The target is an Arm DNA-binding domain-containing protein from Pseudomonadota.

Target sequence: MSLTDTALKALKPKDASYIVSDDRGLYIEVLPSGSIVWRYRYRLDGKREKLTLGKYPALTLKNARLKRDEAAHLVALGQSPAQKKQQEKVAGAEDATVADVQTRGDTWYE

Starting antibody Fv, numbered sequentially along each chain: VH: EVQLQQSGAELVKPGASVKLSCTASGFTLTNLYIHWVKQRPEKGLEWIGRINSAIGSTKYDPKFQDKATITADTSSNTAYLQLSSLTSEDTAVYYCAGSFFLTLYYWGQGTTLTVSS VL: DIQMTQSPASLSASVGETVTITCRASGNIRGLVAWYQQKQGKSPQLLVYNANNLYDGVPSRFSGSGSGTQYSLKINSLQPEDFGSYYCQHKDFNSYTFGGGTKLEIK

Computed backbone of the complex, before any changes:
């Protein structure tokens, strides 16, 4: 079941976060704060990983799908988009968030 | 609706420096890598380098590493290309382009730089 | 370093013909290639990403193909607006390399 722009505009926060899937591993998470976050979930080398792509509406449905397609191509090549994102932040040496560090912990929980 | 708007043409003398700008609209710069591409008259495209606008990290083609400096100002949604020690070989059209990871989805209109003594 | 050899450097064709432009990489680039069109006096525009994915809004007469070291852009039923230059590009996280370009001229 694929998302639409109409469905995205109609989303409302609830008391707990919830997800709504698009296609091929792309989904949104709607937080109680009202923040809407695009994520991409995939498997690589037997491990589940997820990558935060950005926030709706700044990252539109069209652009989230383009970003998912490019990330998926890297996964098909055996590369981890989540690890490359993290490696770039470490090389930059500034302001890595605690949230980004904690996201790495999900890759070994199947 | 994503647009990259570049600064106007520049005429400069050899040995000077110049700073070209690329302002994003319809999209927040921190969601893009901004690339710079050189095209001399009747020549092909040459990649100069790129910046991850969110964290300021850069990569350059080795032939431009001592020529070019790429920066970004997230508060003005603008990326910059500074070129130093200008020579006639730097006369070209300079494009900015935007990617999410690798592919250049969005292109500015180009800025013509003329270096003339 | 990956080098991209694009051929032909120039090509003359009539409206309605099918043309093919080729890029050869110096090593296996595993589909990490894009194709761009540049009309005279304009900026480049994306046609194809990841070797064979047609960018939204690009006419279906354009298609990309290839694997390993050999990649192609095909234009079926050439239209007058297809006149211009075409570039392939190898892209990975550490480097970006354009092919030398192909100038497509109407006979």
């Amino acid at each position: 079941m694929s998302l639409t722009d109409t469905a995205l505009k109609a989303l409302k926060p609830k008391d707990a976060s919830y997800i709504v899937s698009d296609d091929r591993g792309l989904y949104i998470e709607v937080l109680p704060s009202g923040s809407i976050v695009w994520r991409y979930r995939y498997r690589l080398d037997g491990k589940r990983e997820k990558l935060t792509l950005g926030k709706y509406p700044a990252l539109t449905l069209k652009n989230a799908r383009l970003k998912r397609d490019e990330a998926a191509h890297l996964v098909a090549l055996g590369q981890s988009p989540a690890q490359k994102k993290q490696q770039e932040k470490v090389a930059g040496a500034e302001d890595a968030t605690v949230a980004d560090v904690q996201t790495r912990g999900d890759t070994w929980y199947e | 609706e994503v647009q990259l708007q570049q600064s106007g043409a520049e005429l400069v003398k050899p040995g000077a420096s110049v700073k070209l700008s690329c302002t994003a609209s319809g999209f927040t710069l921190t969601n893009l890598y901004i690339h710079w591409v050189k095209q001399r008259p009747e020549k092909g495209l040459e990649w100069i380098g790129r910046i991850n606008s969110a964290i300021g990290s850069t990569k350059y083609d080795p032939k431009f590493q001592d020529k070019a400096t790429i920066t970004a100002d997230t508060s003005s949604n603008t990326a910059y290309l500074q070129l130093s020690s200008l020579t006639s070989e730097d006369t070209a059209v300079y494009y900015c382009a935007g990617s999410f990871f690798l592919t250049l989805y969005y292109w500015g209109q180009g800025t013509t730089l003329t270096v003339s003594s | 370093d990956i080098q991209m050899t694009q051929s032909p450097a120039s090509l003359s064709a009539s409206v309605g013909e099918t043309v093919t432009i080729t890029c050869r990489a110096s090593g296996n680039i595993r589909g990490l290639v894009a194709w761009y069109q540049q009309k005279q006096g304009k900026s480049p525009q994306l046609l194809v990403y990841n070797a064979n994915n047609l960018y939204d809004g690009v006419p279906s007469r354009f298609s990309g193909s290839g694997s390993g070291t050999q990649y192609s852009l095909k234009i079926n039923s050439l239209q007058p607006e297809d006149f211009g230059s075409y570039y392939c590009q190898h892209k990975d996280f550490n480097s970006y390399t354009f092919g030398g370009g192909t100038k497509l001229e109407i006979k």

All structures and effects on binding described here came from computation, not from experiment.

Round 1 introduced light Tyr49→Lys, which was predicted to strengthen binding and became the current lead. The framework tyrosine had rested against target Leu66 and hydrogen-bonded to target Asp69, whereas the lysine only grazed them. A positive charge near Asp69 may have been favorable, but the contacts, which thinned overall, did not explain the gain.

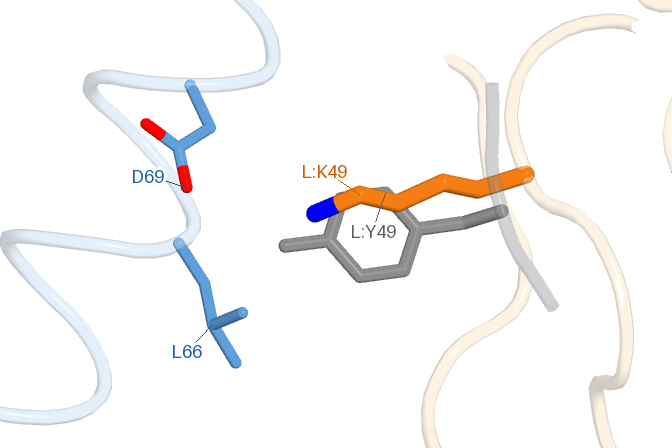
Light Tyr49→Lys beside target Leu66 and Asp69, with the old side chain in gray, the new one in orange and target residues in blue. These views use one predicted model apiece and draw its polar contacts as dashes; only those that persist from model to model count as bonds in the text.

In round 2, heavy Phe101→Leu left computed binding about level and was not kept. In CDR-H3, the phenylalanine had spread across target Leu51, Lys67, Glu70, Ala71 and Leu74. Leucine retained Glu70 and Ala71 and reached target Trp108, suggesting that a smaller hydrophobic side chain could stand in for the ring.

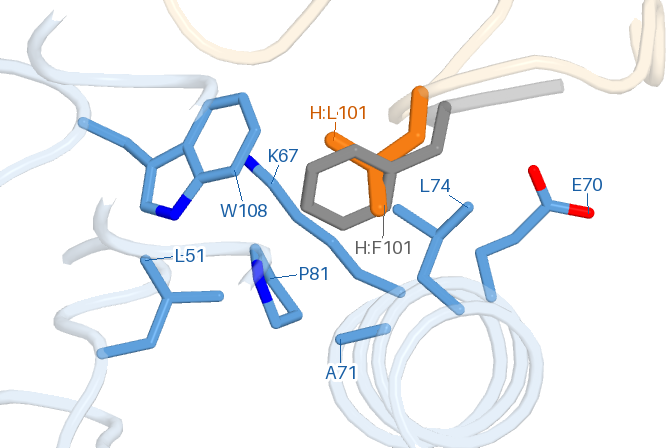
Heavy Phe101→Leu with target Leu51, Lys67, Glu70, Ala71, Leu74 and Trp108.

Round 3 combined heavy Phe101→Leu + heavy Leu102→Pro + light Phe93→Tyr, with no appreciable predicted change, so the lead stood. The antibody settled differently, and both new heavy residues only brushed target Glu70. Backbone hydrogen bonds from heavy 102 and Thr103 to Glu70 disappeared; proline has no amide hydrogen to donate. Light Tyr93 lay against target Leu74 and Lys84 instead of Glu88, which may have offset the losses.

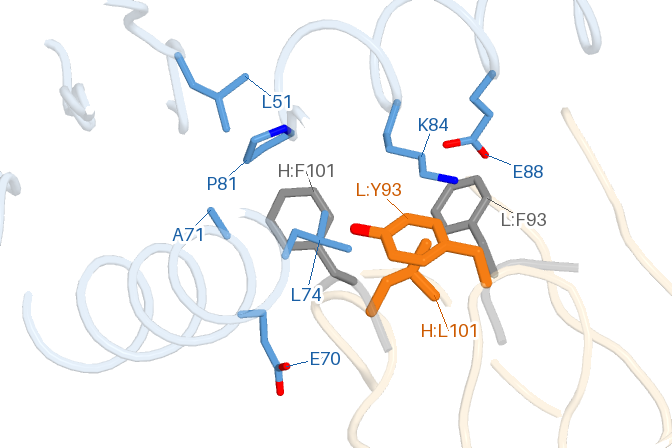
Heavy Phe101→Leu and light Phe93→Tyr with target Glu70, Leu74, Lys84, Glu88 and nearby residues.

Heavy Ile55→Gly, in round 4, was predicted to be harmless but no improvement, and was set aside. The CDR-H2 isoleucine had leaned on target Glu88 and Lys89, while glycine merely approached target Gly92. Heavy Tyr33 also lost its hydrogen bond to Glu88. Apparently these contacts contributed little.

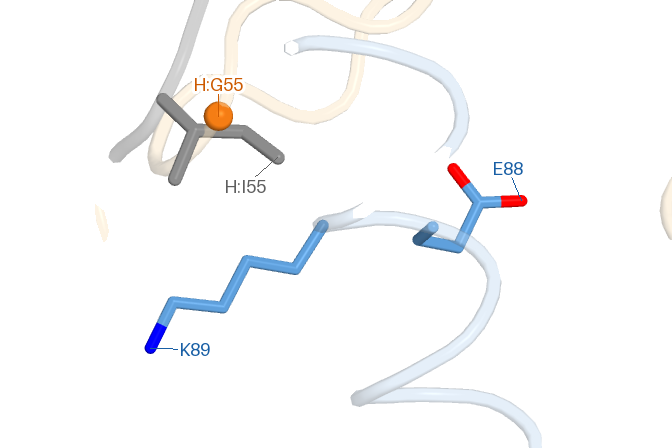
Heavy Ile55→Gly near target Glu88 and Lys89.

Round 5 tested light Phe93→Tyr alone, and with computed binding essentially unchanged, the lead stayed. The CDR-L3 ring traded contact with target Glu88 for contact with target Lys84. Its added hydroxyl found no hydrogen-bond partner on the target, so one aromatic contact seemed simply to replace another.

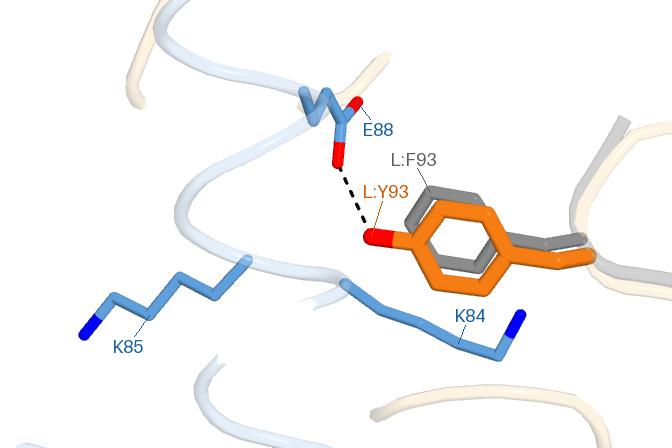
Light Phe93→Tyr near target Lys84, Lys85 and Glu88.

Light Leu32→Val followed in round 6, gave neither a predicted gain nor a loss, and was dropped. Both side chains nestled against target Leu77 from CDR-L1. The shorter valine evidently still offered enough nonpolar surface for this leucine.

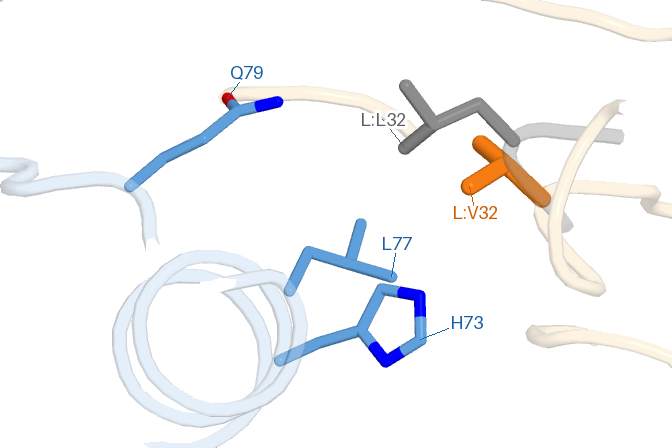
Light Leu32→Val with target His73, Leu77 and Gln79.

Round 7 paired heavy Asn31→Ile + heavy Phe101→Leu, which was predicted to boost binding and became the current lead. The binding orientation changed, and Leu101 sat against target Glu70 and Leu74. In CDR-H1, Asn31 had contacted target Leu59, while isoleucine lightly touched target Ala58, Leu59 and Lys67. Because Leu101 alone had been neutral, the benefit probably involved Ile31, a nonpolar residue facing a nonpolar stretch of loop.

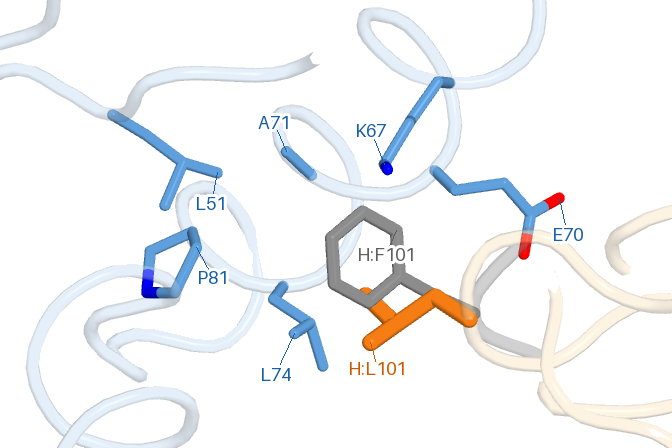
Heavy Phe101→Leu with target Lys67, Glu70, Ala71, Leu74 and their neighbors.

With heavy Leu102→Arg in round 8, computed binding went down sharply, and the mutation was rejected. Leu102 had hydrogen-bonded to target Glu70 through its backbone, but the arginine variant could not be placed reliably on the target. Round 3 had tolerated losing that bond, so the likelier problem was a long, charged side chain near target Leu74 and Leu77.

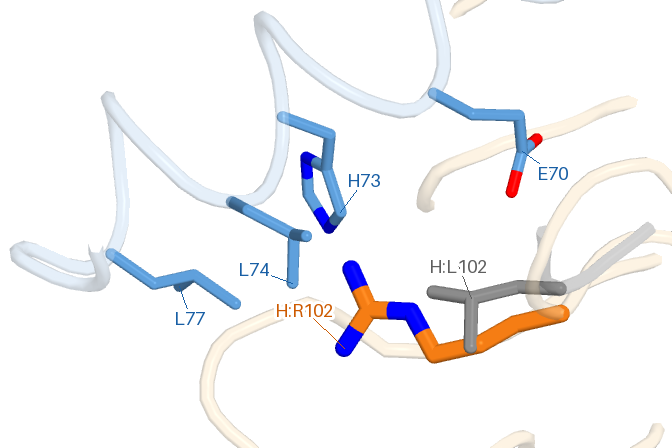
Heavy Leu102→Arg near target Glu70, His73, Leu74 and Leu77.

Round 9 made the reversion light Lys49→Tyr, which had little predicted effect, so lysine remained. In the current lead, the lysine had formed a salt bridge with target Asp69, and tyrosine replaced this with a hydrogen bond. Either could partner the aspartate, and the advantage seen in round 1 apparently depended on the surrounding design.

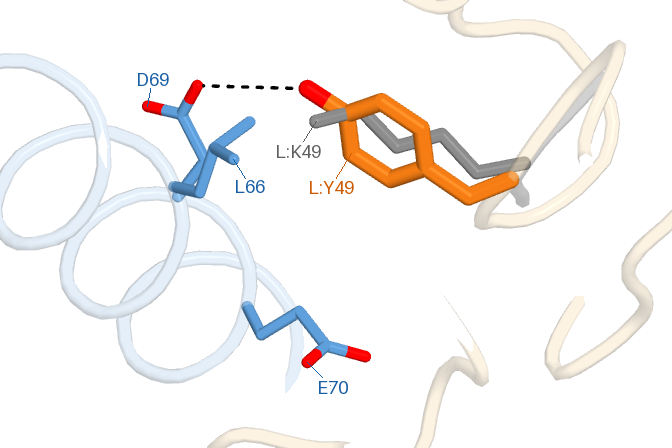
Light Lys49→Tyr beside target Leu66, Asp69 and Glu70.

Heavy Ile55→Leu + heavy Tyr106→Glu, in round 10, produced a predicted loss and was discarded. Leu55 kept contact with target Glu88, but Glu106 found no stable partner where the CDR-H3 tyrosine had hydrogen-bonded to target Asn63. The antibody also moved on the target. Since position 55 had tolerated even glycine, losing the tyrosine was the more plausible cause, though it was not tested alone.

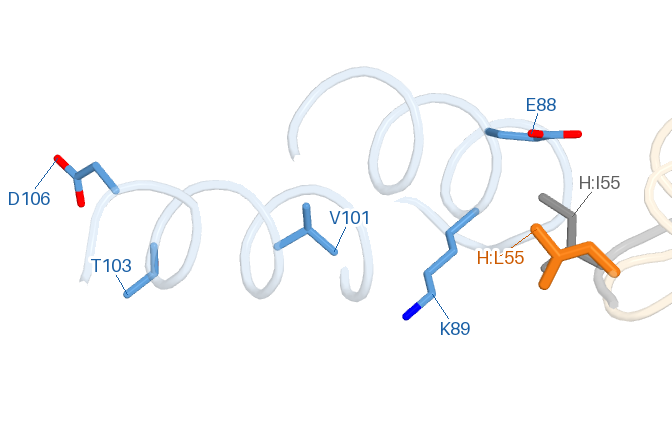
Heavy Ile55→Leu with target Glu88, Lys89 and Val101.

Round 11 tried heavy Phe27→Tyr + heavy Tyr105→Asp, which was predicted to diminish binding severely and was not adopted. Phe27 had only skimmed target Ala58, whereas Tyr105 had covered target Leu66 and Glu70 and hydrogen-bonded to the latter. No trustworthy complex emerged for the variant. Aspartate would remove that cover and bring a negative charge toward Glu70, a reasonable explanation, although Tyr27 could have contributed.

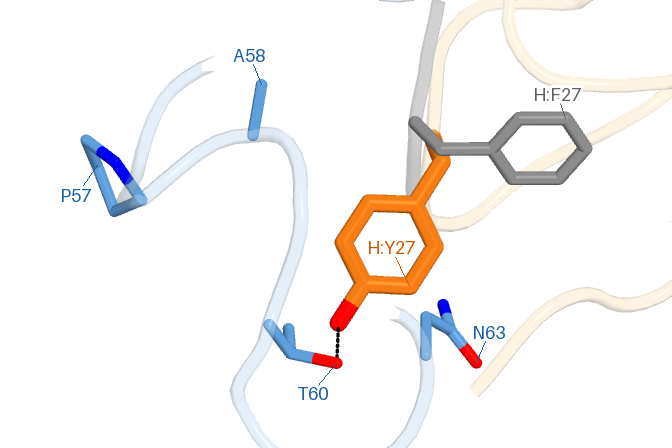
Heavy Phe27→Tyr near target Pro57, Ala58, Thr60 and Asn63.

In round 12, heavy Thr28→Pro was predicted to be helpful and was carried into the lead. The CDR-H1 threonine had made no lasting contact with the target, but proline rested against target Ala58. Its ring supplied a compact nonpolar surface and may also have stiffened the antibody loop.

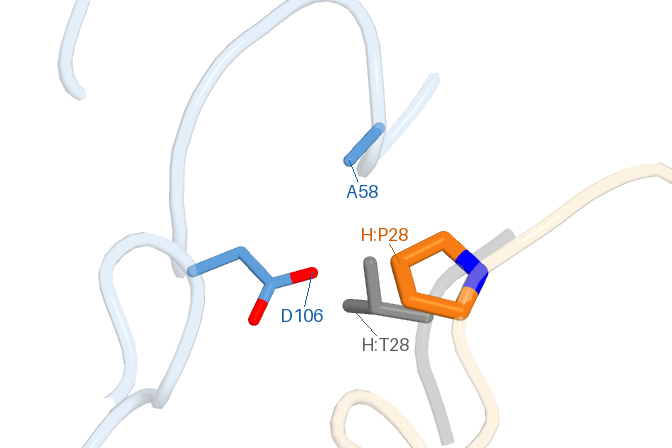
Heavy Thr28→Pro near target Ala58 and Asp106.

Heavy Phe100→Leu came in round 13, raised computed binding and became the current lead. Leucine touched the same helical residues as phenylalanine had: target Asn63, Leu66 and Lys67. Meanwhile, heavy Leu101 gained contact with Lys67 and a backbone hydrogen bond to target Glu70. Light Lys91 formed a salt bridge with Glu70, while heavy Tyr105 lost its hydrogen bond there. The smaller side chain may have let CDR-H3 settle more closely against the helix.

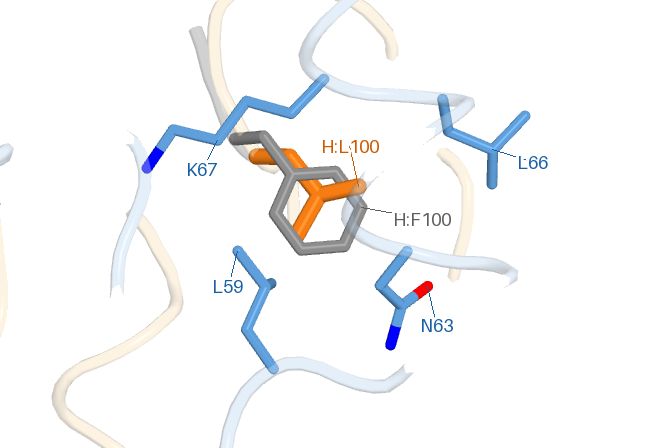
Heavy Phe100→Leu with target Leu59, Asn63, Leu66 and Lys67.

Round 14 tested heavy Ala54→Glu, which was predicted to be neutral and was left out. Neither side chain engaged the target consistently from this CDR-H2 position, so the added charge presumably faced solvent.

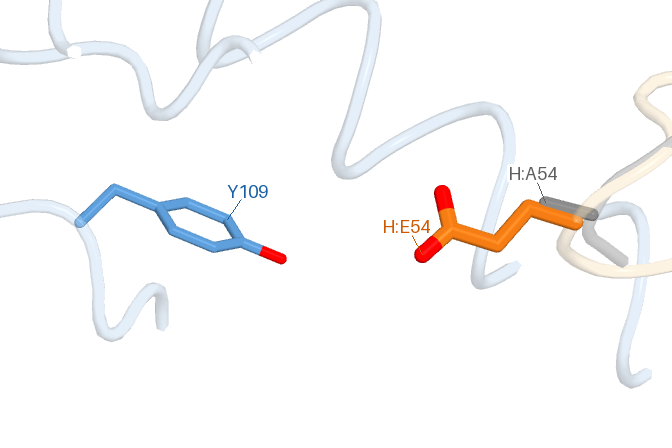
Heavy Ala54→Glu near target Tyr109.

Round 15 brought together light Lys49→Tyr + light Lys91→Val + light Phe93→Asp, a predicted gain that became the current lead. Tyr49 lay against target Leu66 and hydrogen-bonded to target Asp69, both of which the lysine had only grazed in the preceding lead. Val91 gave up the salt bridge to target Glu70, and Asp93 withdrew from target Leu74 and Lys84. Elsewhere, heavy Tyr105 regained its hydrogen bond to Glu70 as heavy Leu101 lost its own, and light Arg30 and Leu32 engaged target His73. The benefit may have come from this rearrangement, but no single mutation could be credited.

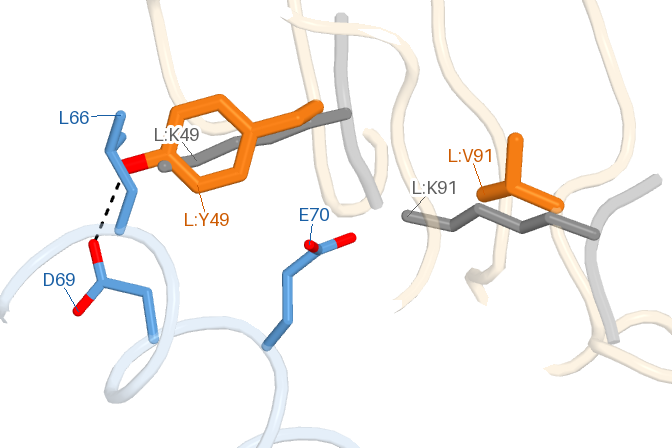
Light Lys49→Tyr and light Lys91→Val with target Leu66, Asp69 and Glu70.

In round 16, heavy Thr103→Ile + heavy Tyr105→Gln was predicted to weaken binding, and the lead was retained. Ile103 kept the backbone hydrogen bond to target Glu70 and added contact with target Leu66, but lacked threonine's hydroxyl. Gln105 still touched Leu66, yet hydrogen-bonded to target Asn63 instead of Glu70. Both side chains had thus stopped donating to the glutamate, which probably outweighed the new contacts. Their separate effects remained unknown.

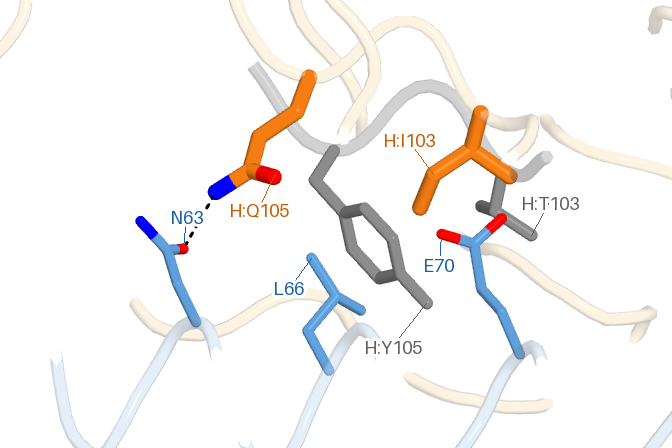
Heavy Thr103→Ile and heavy Tyr105→Gln with target Asn63, Leu66 and Glu70.

Heavy Phe27→Val, in round 17, left computed binding much as it was and was not kept. Like phenylalanine, valine made only glancing contact with target Ala58. The aromatic ring seemed to add little to the interface here.

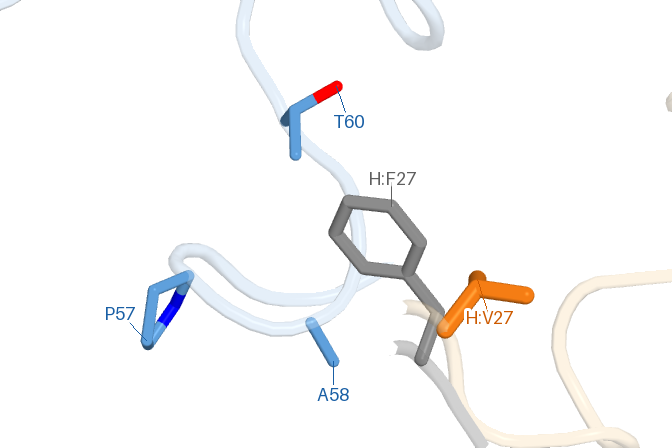
Heavy Phe27→Val near target Pro57, Ala58 and Thr60.

Round 18 reverted heavy Ile31→Asn, which was predicted to be harmful, so isoleucine stayed. It had sat against target Ala58, while asparagine only brushed Ala58 and Leu59, and heavy Tyr106 lost its close contact with target Asn63. This single mutation supported the inference from round 7 that the loop favored a nonpolar partner at heavy 31.

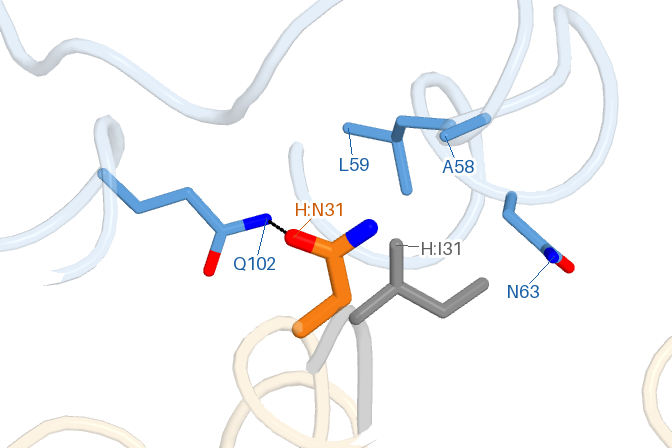
Heavy Ile31→Asn near target Ala58, Leu59 and Asn63.

The best design overall was the lead from round 15, with a confidently modelled interface and a large predicted gain over the start. It carried heavy Thr28→Pro + Asn31→Ile + Phe100→Leu + Phe101→Leu and light Lys91→Val + Phe93→Asp, with light 49 back at tyrosine.

Final sequence: VH: EVQLQQSGAELVKPGASVKLSCTASGFPLTILYIHWVKQRPEKGLEWIGRINSAIGSTKYDPKFQDKATITADTSSNTAYLQLSSLTSEDTAVYYCAGSLLLTLYYWGQGTTLTVSS VL: DIQMTQSPASLSASVGETVTITCRASGNIRGLVAWYQQKQGKSPQLLVYNANNLYDGVPSRFSGSGSGTQYSLKINSLQPEDFGSYYCQHVDDNSYTFGGGTKLEIK

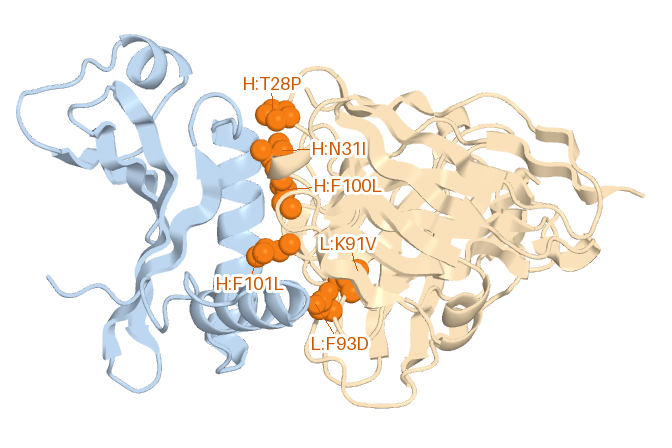
The whole final complex, with the target in pale blue, the antibody in pale orange and side chains that differ from the start as orange spheres.

Taken together, the predictions favored an interface centered on the target helix from Lys62 to Leu77, with CDR-H3 lying along it. Leucine was preferred to phenylalanine at heavy 100, against target Asn63, Leu66 and Lys67, while either served at heavy 101. Target Glu70 appeared to want hydrogen-bond donors, supplied by the CDR-H3 backbone and the hydroxyls of heavy Thr103 and Tyr105, with heavy Tyr106 bonding to target Asn63. The evidence for keeping those three side chains came from paired mutations. Beside the helix, target Ala58 favored nonpolar partners, namely proline at heavy 28 and isoleucine at heavy 31.

On the light chain, the models accepted tyrosine or lysine at 49 opposite target Asp69, and leucine or valine at 32 against target Leu77. Heavy Tyr33, Arg50, Asn52 and Ser57 surrounded target Glu88 with polar contacts, though none was mutated to test its worth. Heavy 54 and 55 and light 93 appeared permissive, and heavy 27 accepted valine. The predictions argued against arginine at heavy 102, a return to asparagine at heavy 31 and, less directly, acidic replacements for heavy Tyr105 or Tyr106 or removal of the hydroxyl groups serving target Glu70.